# Mutating a nanobody against an Amygdalobacter metallo-beta-lactamase domain protein

The target was a metallo-beta-lactamase domain protein from Amygdalobacter, possibly just one domain of it. The site was a stretch of loops flanked by helices, mixing hydrophobic side chains, charges and exposed backbone.

Target sequence: MYQLCKLAVSTPLLQVYEQKGKDSSCNSYLIDLSDAAYVIDPAWAPTIWENLADKVRLLFATHGHYDHIKECDNWRSAFPSVKLCVEKDEAEHMQHADTNVSWLFGDEVNFNAPDRLLSPNEVIQLAPEVELKLLHTPGHTPGSACYLLSTKTEGALCLFTGDTLFAGSIGRVDFPGGNAAMMKSTMDYMCSLAAEEHLPQNLPVFPGHGVSTTLELECENNLFLTGILHI

Starting nanobody (VHH): QVQLVESGGGLVQPGRSLRLSCAASGYFFFEFLMAWYRQAPGKQRELVASIAWNGITYYADSVKGRFTISRDNGKNTVYLQMNSLKPEDTAVYYCNVNGTDYWGQGTQVTVSS

Backbone model:
Amino acid sequence: MYQLCKLAVSTPLLQVYEQKGKDSSCNSYLIDLSDAAYVIDPAWAPTIWENLADKVRLLFATHGHYDHIKECDNWRSAFPSVKLCVEKDEAEHMQHADTNVSWLFGDEVNFNAPDRLLSPNEVIQLAPEVELKLLHTPGHTPGSACYLLSTKTEGALCLFTGDTLFAGSIGRVDFPGGNAAMMKSTMDYMCSLAAEEHLPQNLPVFPGHGVSTTLELECENNLFLTGILHI
Amino acid sequence: QVQLVESGGGLVQPGRSLRLSCAASGYFFFEFLMAWYRQAPGKQRELVASIAWNGITYYADSVKGRFTISRDNGKNTVYLQMNSLKPEDTAVYYCNVNGTDYWGQGTQVTVSS
Repeated sequence: MYQLCKLAVSTPLLQVYEQKGKDSSCNSYLIDLSDAAYVIDPAWAPTIWENLADKVRLLFATHGHYDHIKECDNWRSAFPSVKLCVEKDEAEHMQHADTNVSWLFGDEVNFNAPDRLLSPNEVIQLAPEVELKLLHTPGHTPGSACYLLSTKTEGALCLFTGDTLFAGSIGRVDFPGGNAAMMKSTMDYMCSLAAEEHLPQNLPVFPGHGVSTTLELECENNLFLTGILHI
Repeated sequence: QVQLVESGGGLVQPGRSLRLSCAASGYFFFEFLMAWYRQAPGKQRELVASIAWNGITYYADSVKGRFTISRDNGKNTVYLQMNSLKPEDTAVYYCNVNGTDYWGQGTQVTVSS
């Protein structure tokens, strides 16, 4: 039995659930807006979300590595109206086993093309008062993205960082399409993010692997963000 | 099931050496820092050393120059070579996948005459 965890990020408008990573699947997140739902990183079959799966409209990938998207085609087969969104630079990357690194997990999968390509800073309206904003954060992969969840009344609620930022670490840059210089720029951007996006310092961060953290904690203590460790 | 298993602790005299090992299994940790922490009785757990996937290392000031962290690609194992041990190094040493709540059960290191 898989265990869903309701995250402390909730408002009258939405709930966020986490499926913690296991084996070859990352942490996945579901944003539940009572009449619709949205998945961040479709690494788990629809059945993991129980009855919430029936109202999922969009899947958002933080990037196109196997452990983040491995169920994306199964989702779209089971629910033909469900669409997959990725940052535009990730579309080719996900469709080839060598660049999506499925070989590291003992598989060789070429995923079907995404349905919607997102641009940097694109805002997706999940509901009239709920937004998801794509932040382009290349380095781990060319089209790596973080997703910023906001409401009109609460402002920024949390950041889904995929494999860009972890509690105490960052994503590696030596897989196909990885780029150390871009990751360095991304890390500088992540530390300026509060000012640039007017974010609370204690903004929750929900990564693709490991435990949740906050943007403030990482900018103060993460050895890569402080510059103590070099990429 | 995720498991971290430490080994190599023991009782040694000051100035001697020990080598700790940590074997990790049950998940793909190739994207994480691996770290050693220690906790002496009545003190907070403290970071001793960490090592990134690419071999880049960090050391606490108290152990720099004496301790060496390393990792074995392919064995999913992290090591801590502890040279010139001092009584102040006496603690339970824990392996951690940095940024997670995955911890080993610890291995005792005791440095005394």

All structures and changes in binding here were computed, not measured. Numbering runs sequentially along each chain, without an antibody scheme. Each trial mutated the working design, the best nanobody up to that point, and was compared with it.

## Trial 1: Tyr58→Asn

Tyr58, in CDR2, rested against the target's Leu223 and Ile228. Applied to the working design, Tyr58→Asn was predicted to be binding-neutral and was not kept. Asn touched only Leu223, and the binder's Gly99 lost a backbone hydrogen bond to the target's Ala167. The ring appeared dispensable.

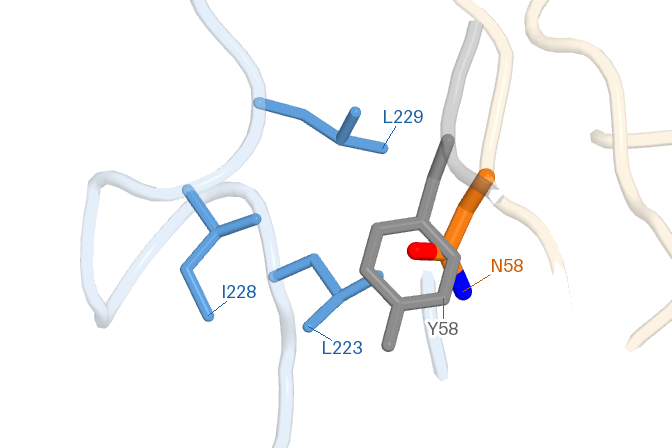
Tyr58→Asn (old side chain gray, new orange) beside target residues Leu223, Ile228 and Leu229 (blue). Only one of the repeated predictions is pictured each time, with dashes for its possible hydrogen bonds; the text follows the consensus of the predictions, so the two can differ.

## Trial 2: Phe28→Leu

Phe28, in CDR1, lay against the target's Asp23, Ser24 and Phe105. With Leu substituted, the binder was expected to bind about as before, so Phe stayed. Leu contacted the target's His209 instead, while nearby contacts were both gained and lost, perhaps cancelling out.

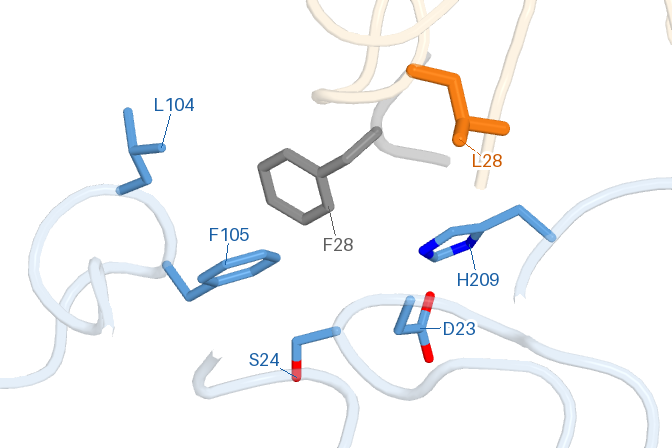
Phe28→Leu near target Asp23, Ser24, Phe105 and His209.

## Trial 3: Trp53→Ser

Trp53, in CDR2, leaned on the target's Arg172. Under Trp53→Ser, predicted affinity fell, and Trp stayed. No reliable pose emerged, but tiny Ser probably could not replace the broad surface that an indole offers arginine.

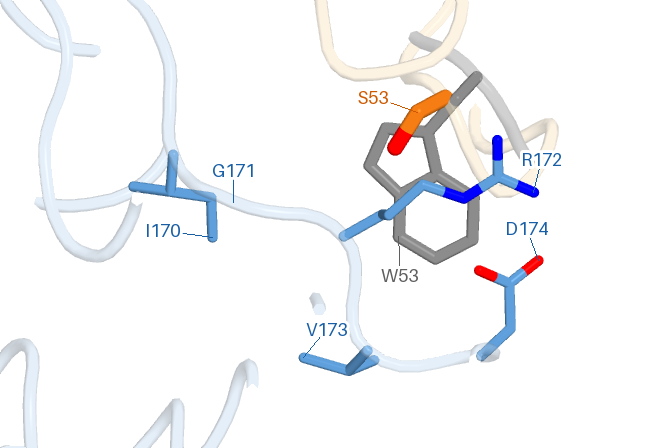
Trp53→Ser beside the target loop from Ile170 to Asp174.

## Trial 4: Gly99→Ala

Gly99, in CDR3, made backbone hydrogen bonds with the target's Ala167 and Val211. Gly99→Ala favored binding in the prediction and entered the working design. Only the Val211 bond remained, so the contacts did not explain the gain. Alanine may have steadied the loop by restricting its backbone.

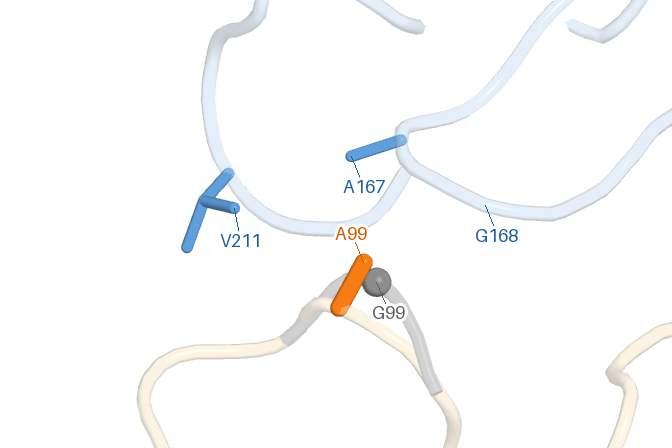
Gly99→Ala with target Ala167, Gly168 and Val211.

## Trial 5: Asn98→Tyr

Asn98, in CDR3, now only grazed the target's Ala167 and Gly168. With Tyr there, the binder was predicted to bind far more loosely, and Asn stayed. The variant's placement was uncertain. A large ring may not have fitted so close to the target's backbone.

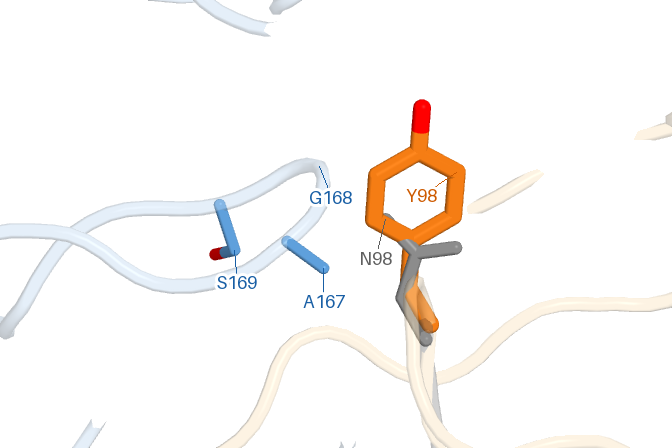
Asn98→Tyr, laid onto the earlier pose, near target Ala167, Gly168 and Ser169.

## Trial 6: Leu33→Ser

Leu33, in CDR1, sat against the target's Phe224. Under Leu33→Ser, computed affinity dropped, so Leu was retained. There was no dependable pose, though a small polar residue would presumably cover that aromatic ring poorly.

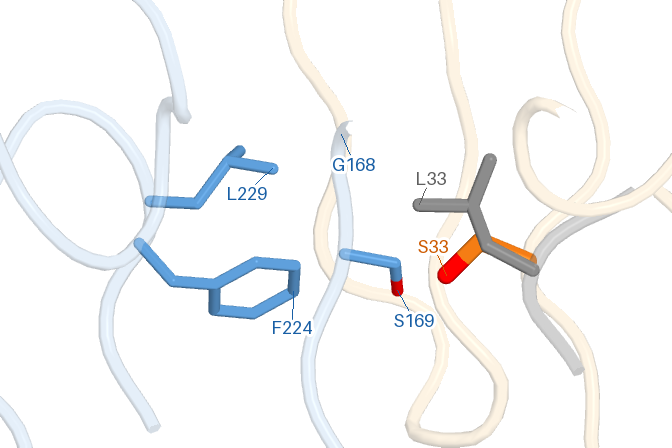
Leu33→Ser near target Phe224 and Leu229.

## Trial 7: Trp53→Tyr

In the working design, Trp53 now spanned the target's Ile170, Gly171, Arg172 and Phe224. Trp53→Tyr was predicted to disfavor binding and was dropped. The pose was again uncertain. Taken with the Ser result, this suggested that the indole's size and shape mattered beyond simply being aromatic.

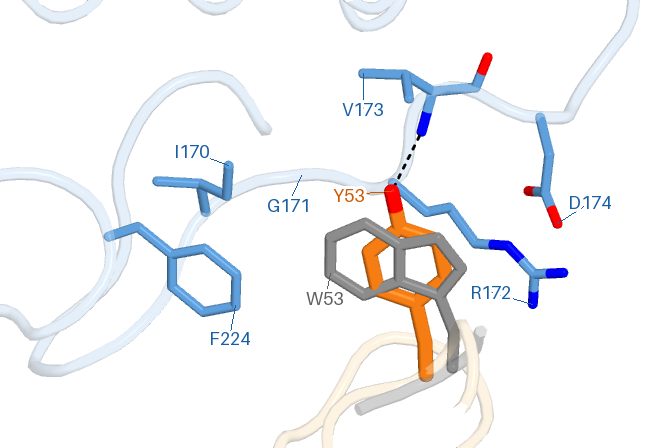
Trp53→Tyr with target Ile170, Gly171, Arg172 and Phe224.

## Trial 8: Phe30→Lys

Phe30, in CDR1, nestled among the target's Leu104, Phe105 and Phe175, its backbone hydrogen-bonded to Arg172. With Lys in its place, the binder was expected to bind more loosely, and Phe stayed. No trustworthy pose resulted. Lys would likely have brought charge into a greasy cluster, close to a positive arginine.

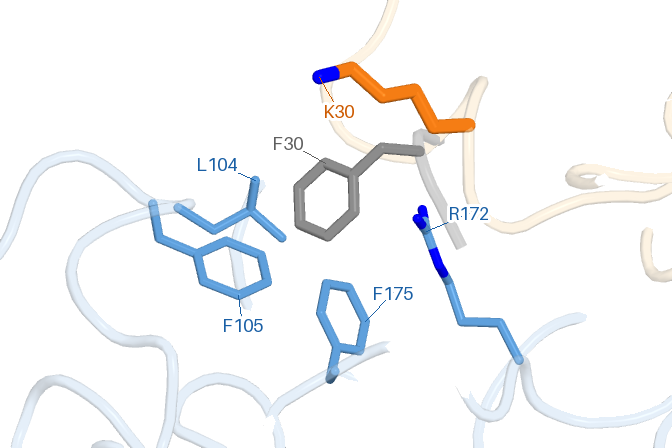
Phe30→Lys among target Leu104, Phe105, Arg172 and Phe175.

## Trial 9: Gly26→Gln

Gly26, in CDR1, just brushed the target's Lys22 and Asp23. Under Gly26→Gln, predicted affinity declined, so Gly remained. With such light contact and no clear pose, the cause was uncertain. The loop may have needed a backbone shape that glycine adopts most easily.

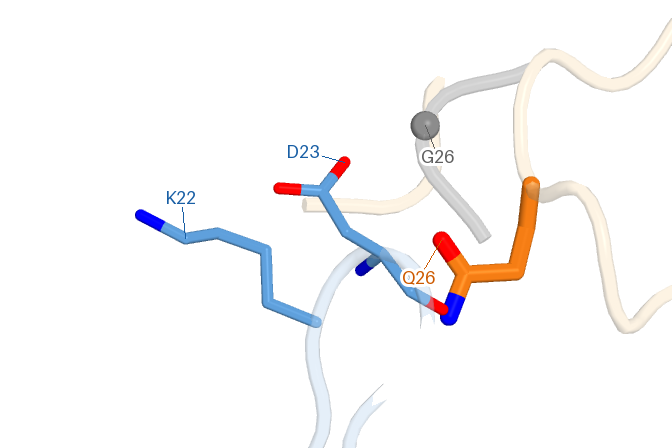
Gly26→Gln, laid onto the earlier pose, beside target Lys22 and Asp23.

## Trial 10: Glu31→Gln

Glu31, in CDR1, touched the target's Arg172 and Phe175 but sat near the negative charges of Asp67 and Asp163. Glu31→Gln was computed to favor binding and was carried forward. Gln hydrogen-bonded to Asp67. Elsewhere, the binder's Phe32 reached the target's Phe166, and Ala99 lost its bond to the target's Val211. Replacing the acid with a similarly sized amide probably relieved repulsion.

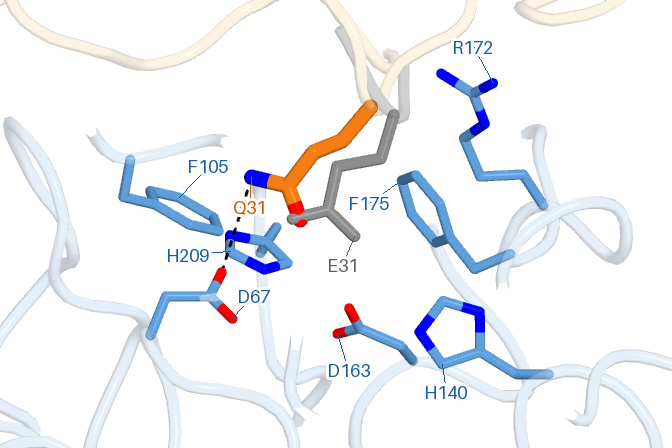
Glu31→Gln near target Asp67, Asp163, Arg172 and Phe175.

## Trial 11: Asn98→Arg

Asn98 now lightly touched the target's Ala167, Ser169 and Gly210. With Arg there, the binder was predicted to bind much more loosely, and Asn stayed. Arg pressed against the target's Gly168. CDR3 gained contacts, but in CDR1, Gly26 lost a backbone bond to the target's Asp23, and Tyr27 stopped packing against its His209. As with Tyr, bulk seemed the likely problem.

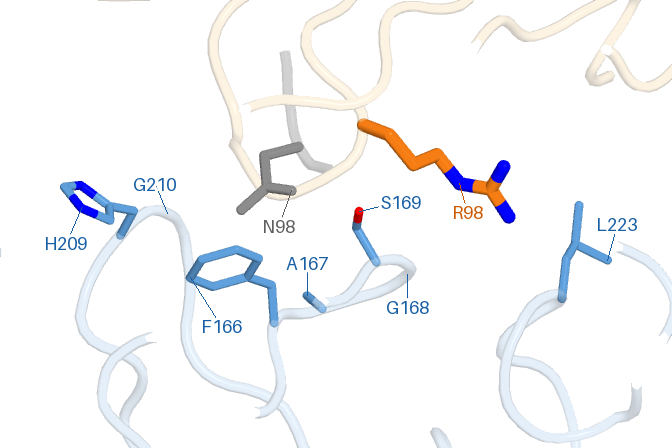
Asn98→Arg with target Ala167, Gly168, Ser169 and Gly210.

## Trial 12: Leu33→Arg

Leu33 still rested on the target's Phe224. Under Leu33→Arg, modelled affinity fell sharply, and the mutation was discarded. No reliable pose was found. Since small Ser and long, charged Arg both lost ground, this position probably needed a hydrophobic side chain.

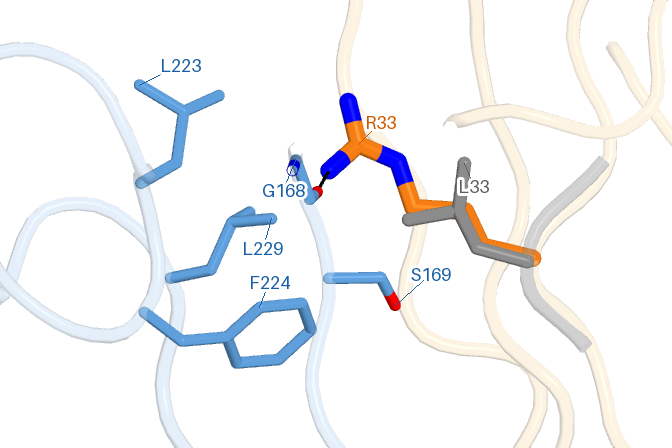
Leu33→Arg near target Leu223, Phe224 and Leu229.

## Trial 13: Thr100→Arg

Thr100, in CDR3, made only glancing contact with the target's Gly210 and Val211. Thr100→Arg was predicted to favor binding and joined the working design. On the target, Arg formed a salt bridge with Glu218, hydrogen-bonded to Thr213, lay against Ala167 and Leu217, and made a backbone-to-backbone bond with Ala167. Other contacts shifted, with the binder's Leu33 moving from the target's Phe224 to Leu229. Arginine's reach and positive tip likely accounted for the gain.

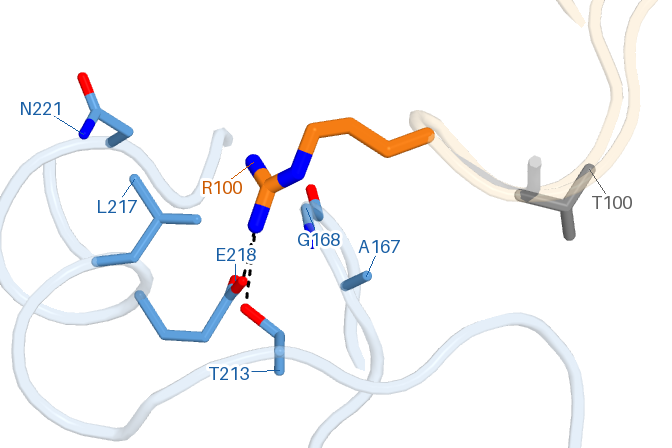
Thr100→Arg, with the old binder laid onto the new pose, near target Ala167, Thr213, Leu217 and Glu218.

## Trial 14: Tyr58→Ile

Tyr58 now lay against the target's Ile228 and Leu229. With Ile substituted, the binder was expected to bind more loosely, so Tyr stayed. Ile touched the same two residues, leaving the loss unexplained by contacts. Given that polar Asn had been tolerated, hydrophobicity alone did not seem to govern this position.

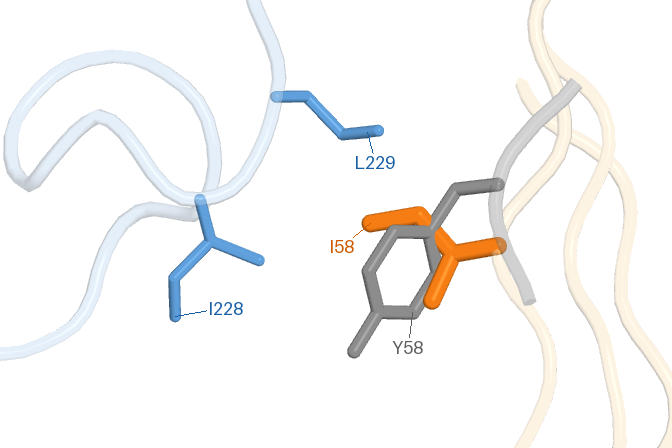
Tyr58→Ile beside target Ile228 and Leu229.

## Trial 15: Tyr58→Asn and Asp101→Ser

Tyr58 still touched the target's Ile228 and Leu229. Asp101, in CDR3, contacted the target's Gly210 and hydrogen-bonded to its Val211 backbone. Under the two mutations together, predicted affinity rose sharply, and both were kept.

Asn58 touched only Leu229, while Ser101 preserved the aspartate's interactions and added packing against Val211. A small neutral hydroxyl may have been easier to bury than a carboxylate. However, Asp101→Ser was never tried alone, and Tyr58→Asn had been neutral only in a different background, so the credit belonged to the pair.

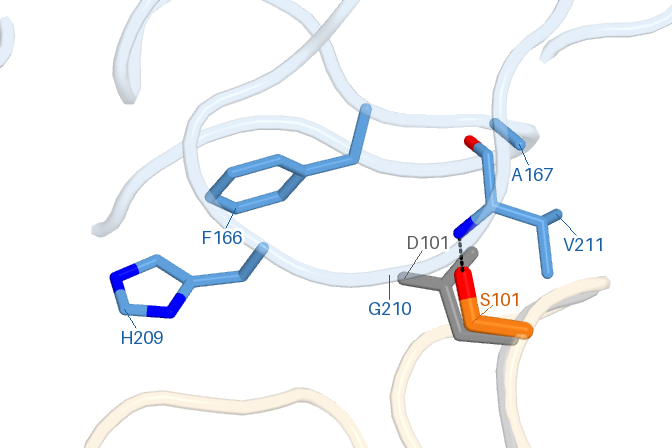
Asp101→Ser with target His209, Gly210 and Val211.

## Trial 16: Arg100→Thr

Arg100 engaged the target's Ala167, Thr213, Leu217 and Glu218. Reverting it to Thr was predicted to strongly disfavor binding, so Arg stayed. Thr managed only a hydrogen bond to the Ala167 backbone, supporting the idea that arginine's length and charge mattered.

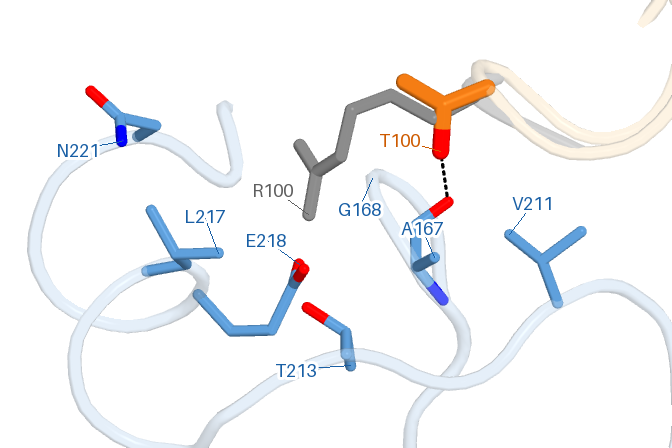
Arg100→Thr near target Ala167, Thr213, Leu217 and Glu218.

## The resulting design and the target's preferences

The best design came from trial 15 and carried Glu31→Gln, Tyr58→Asn, Gly99→Ala, Thr100→Arg and Asp101→Ser. It was predicted to bind far better than the starting nanobody, with a confidently modelled interface.

Final sequence: QVQLVESGGGLVQPGRSLRLSCAASGYFFFQFLMAWYRQAPGKQRELVASIAWNGITNYADSVKGRFTISRDNGKNTVYLQMNSLKPEDTAVYYCNVNARSYWGQGTQVTVSS

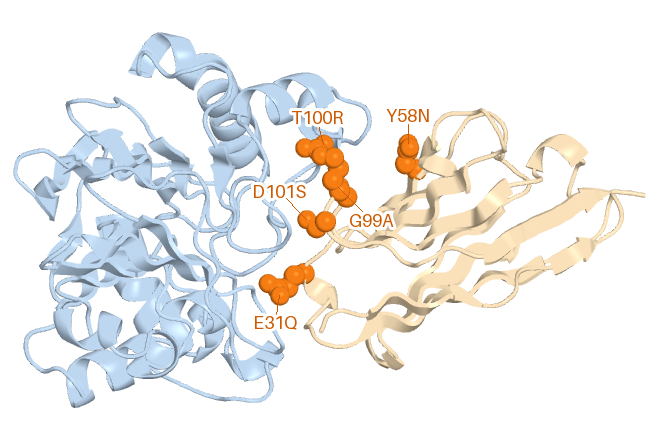
The final complex, with the target pale blue, the binder pale orange and the side chains that differ from the start as orange spheres.

The predictions favored three hydrophobic anchors on the binder: Phe30 against the target's Leu104, Phe105 and Phe175, Leu33 against its Phe224 and Leu229, and Trp53 across its Ile170, Gly171, Arg172 and Phe224. They also favored a neutral amide at binder position 31, near the target's aspartates, although in the final model Gln31 hydrogen-bonded to His209 rather than Asp67.

In CDR3, the predictions favored compact Asn98 and Ala99, followed by a long, positive Arg100 reaching the target's Glu218. Ser101 was favored in combination with Asn58, and position 28 tolerated either Phe or Leu.

They argued against bulk at binder position 98, Gln in place of Gly26, Ile at 58, an acid at 31, and smaller or charged replacements for the hydrophobic anchors.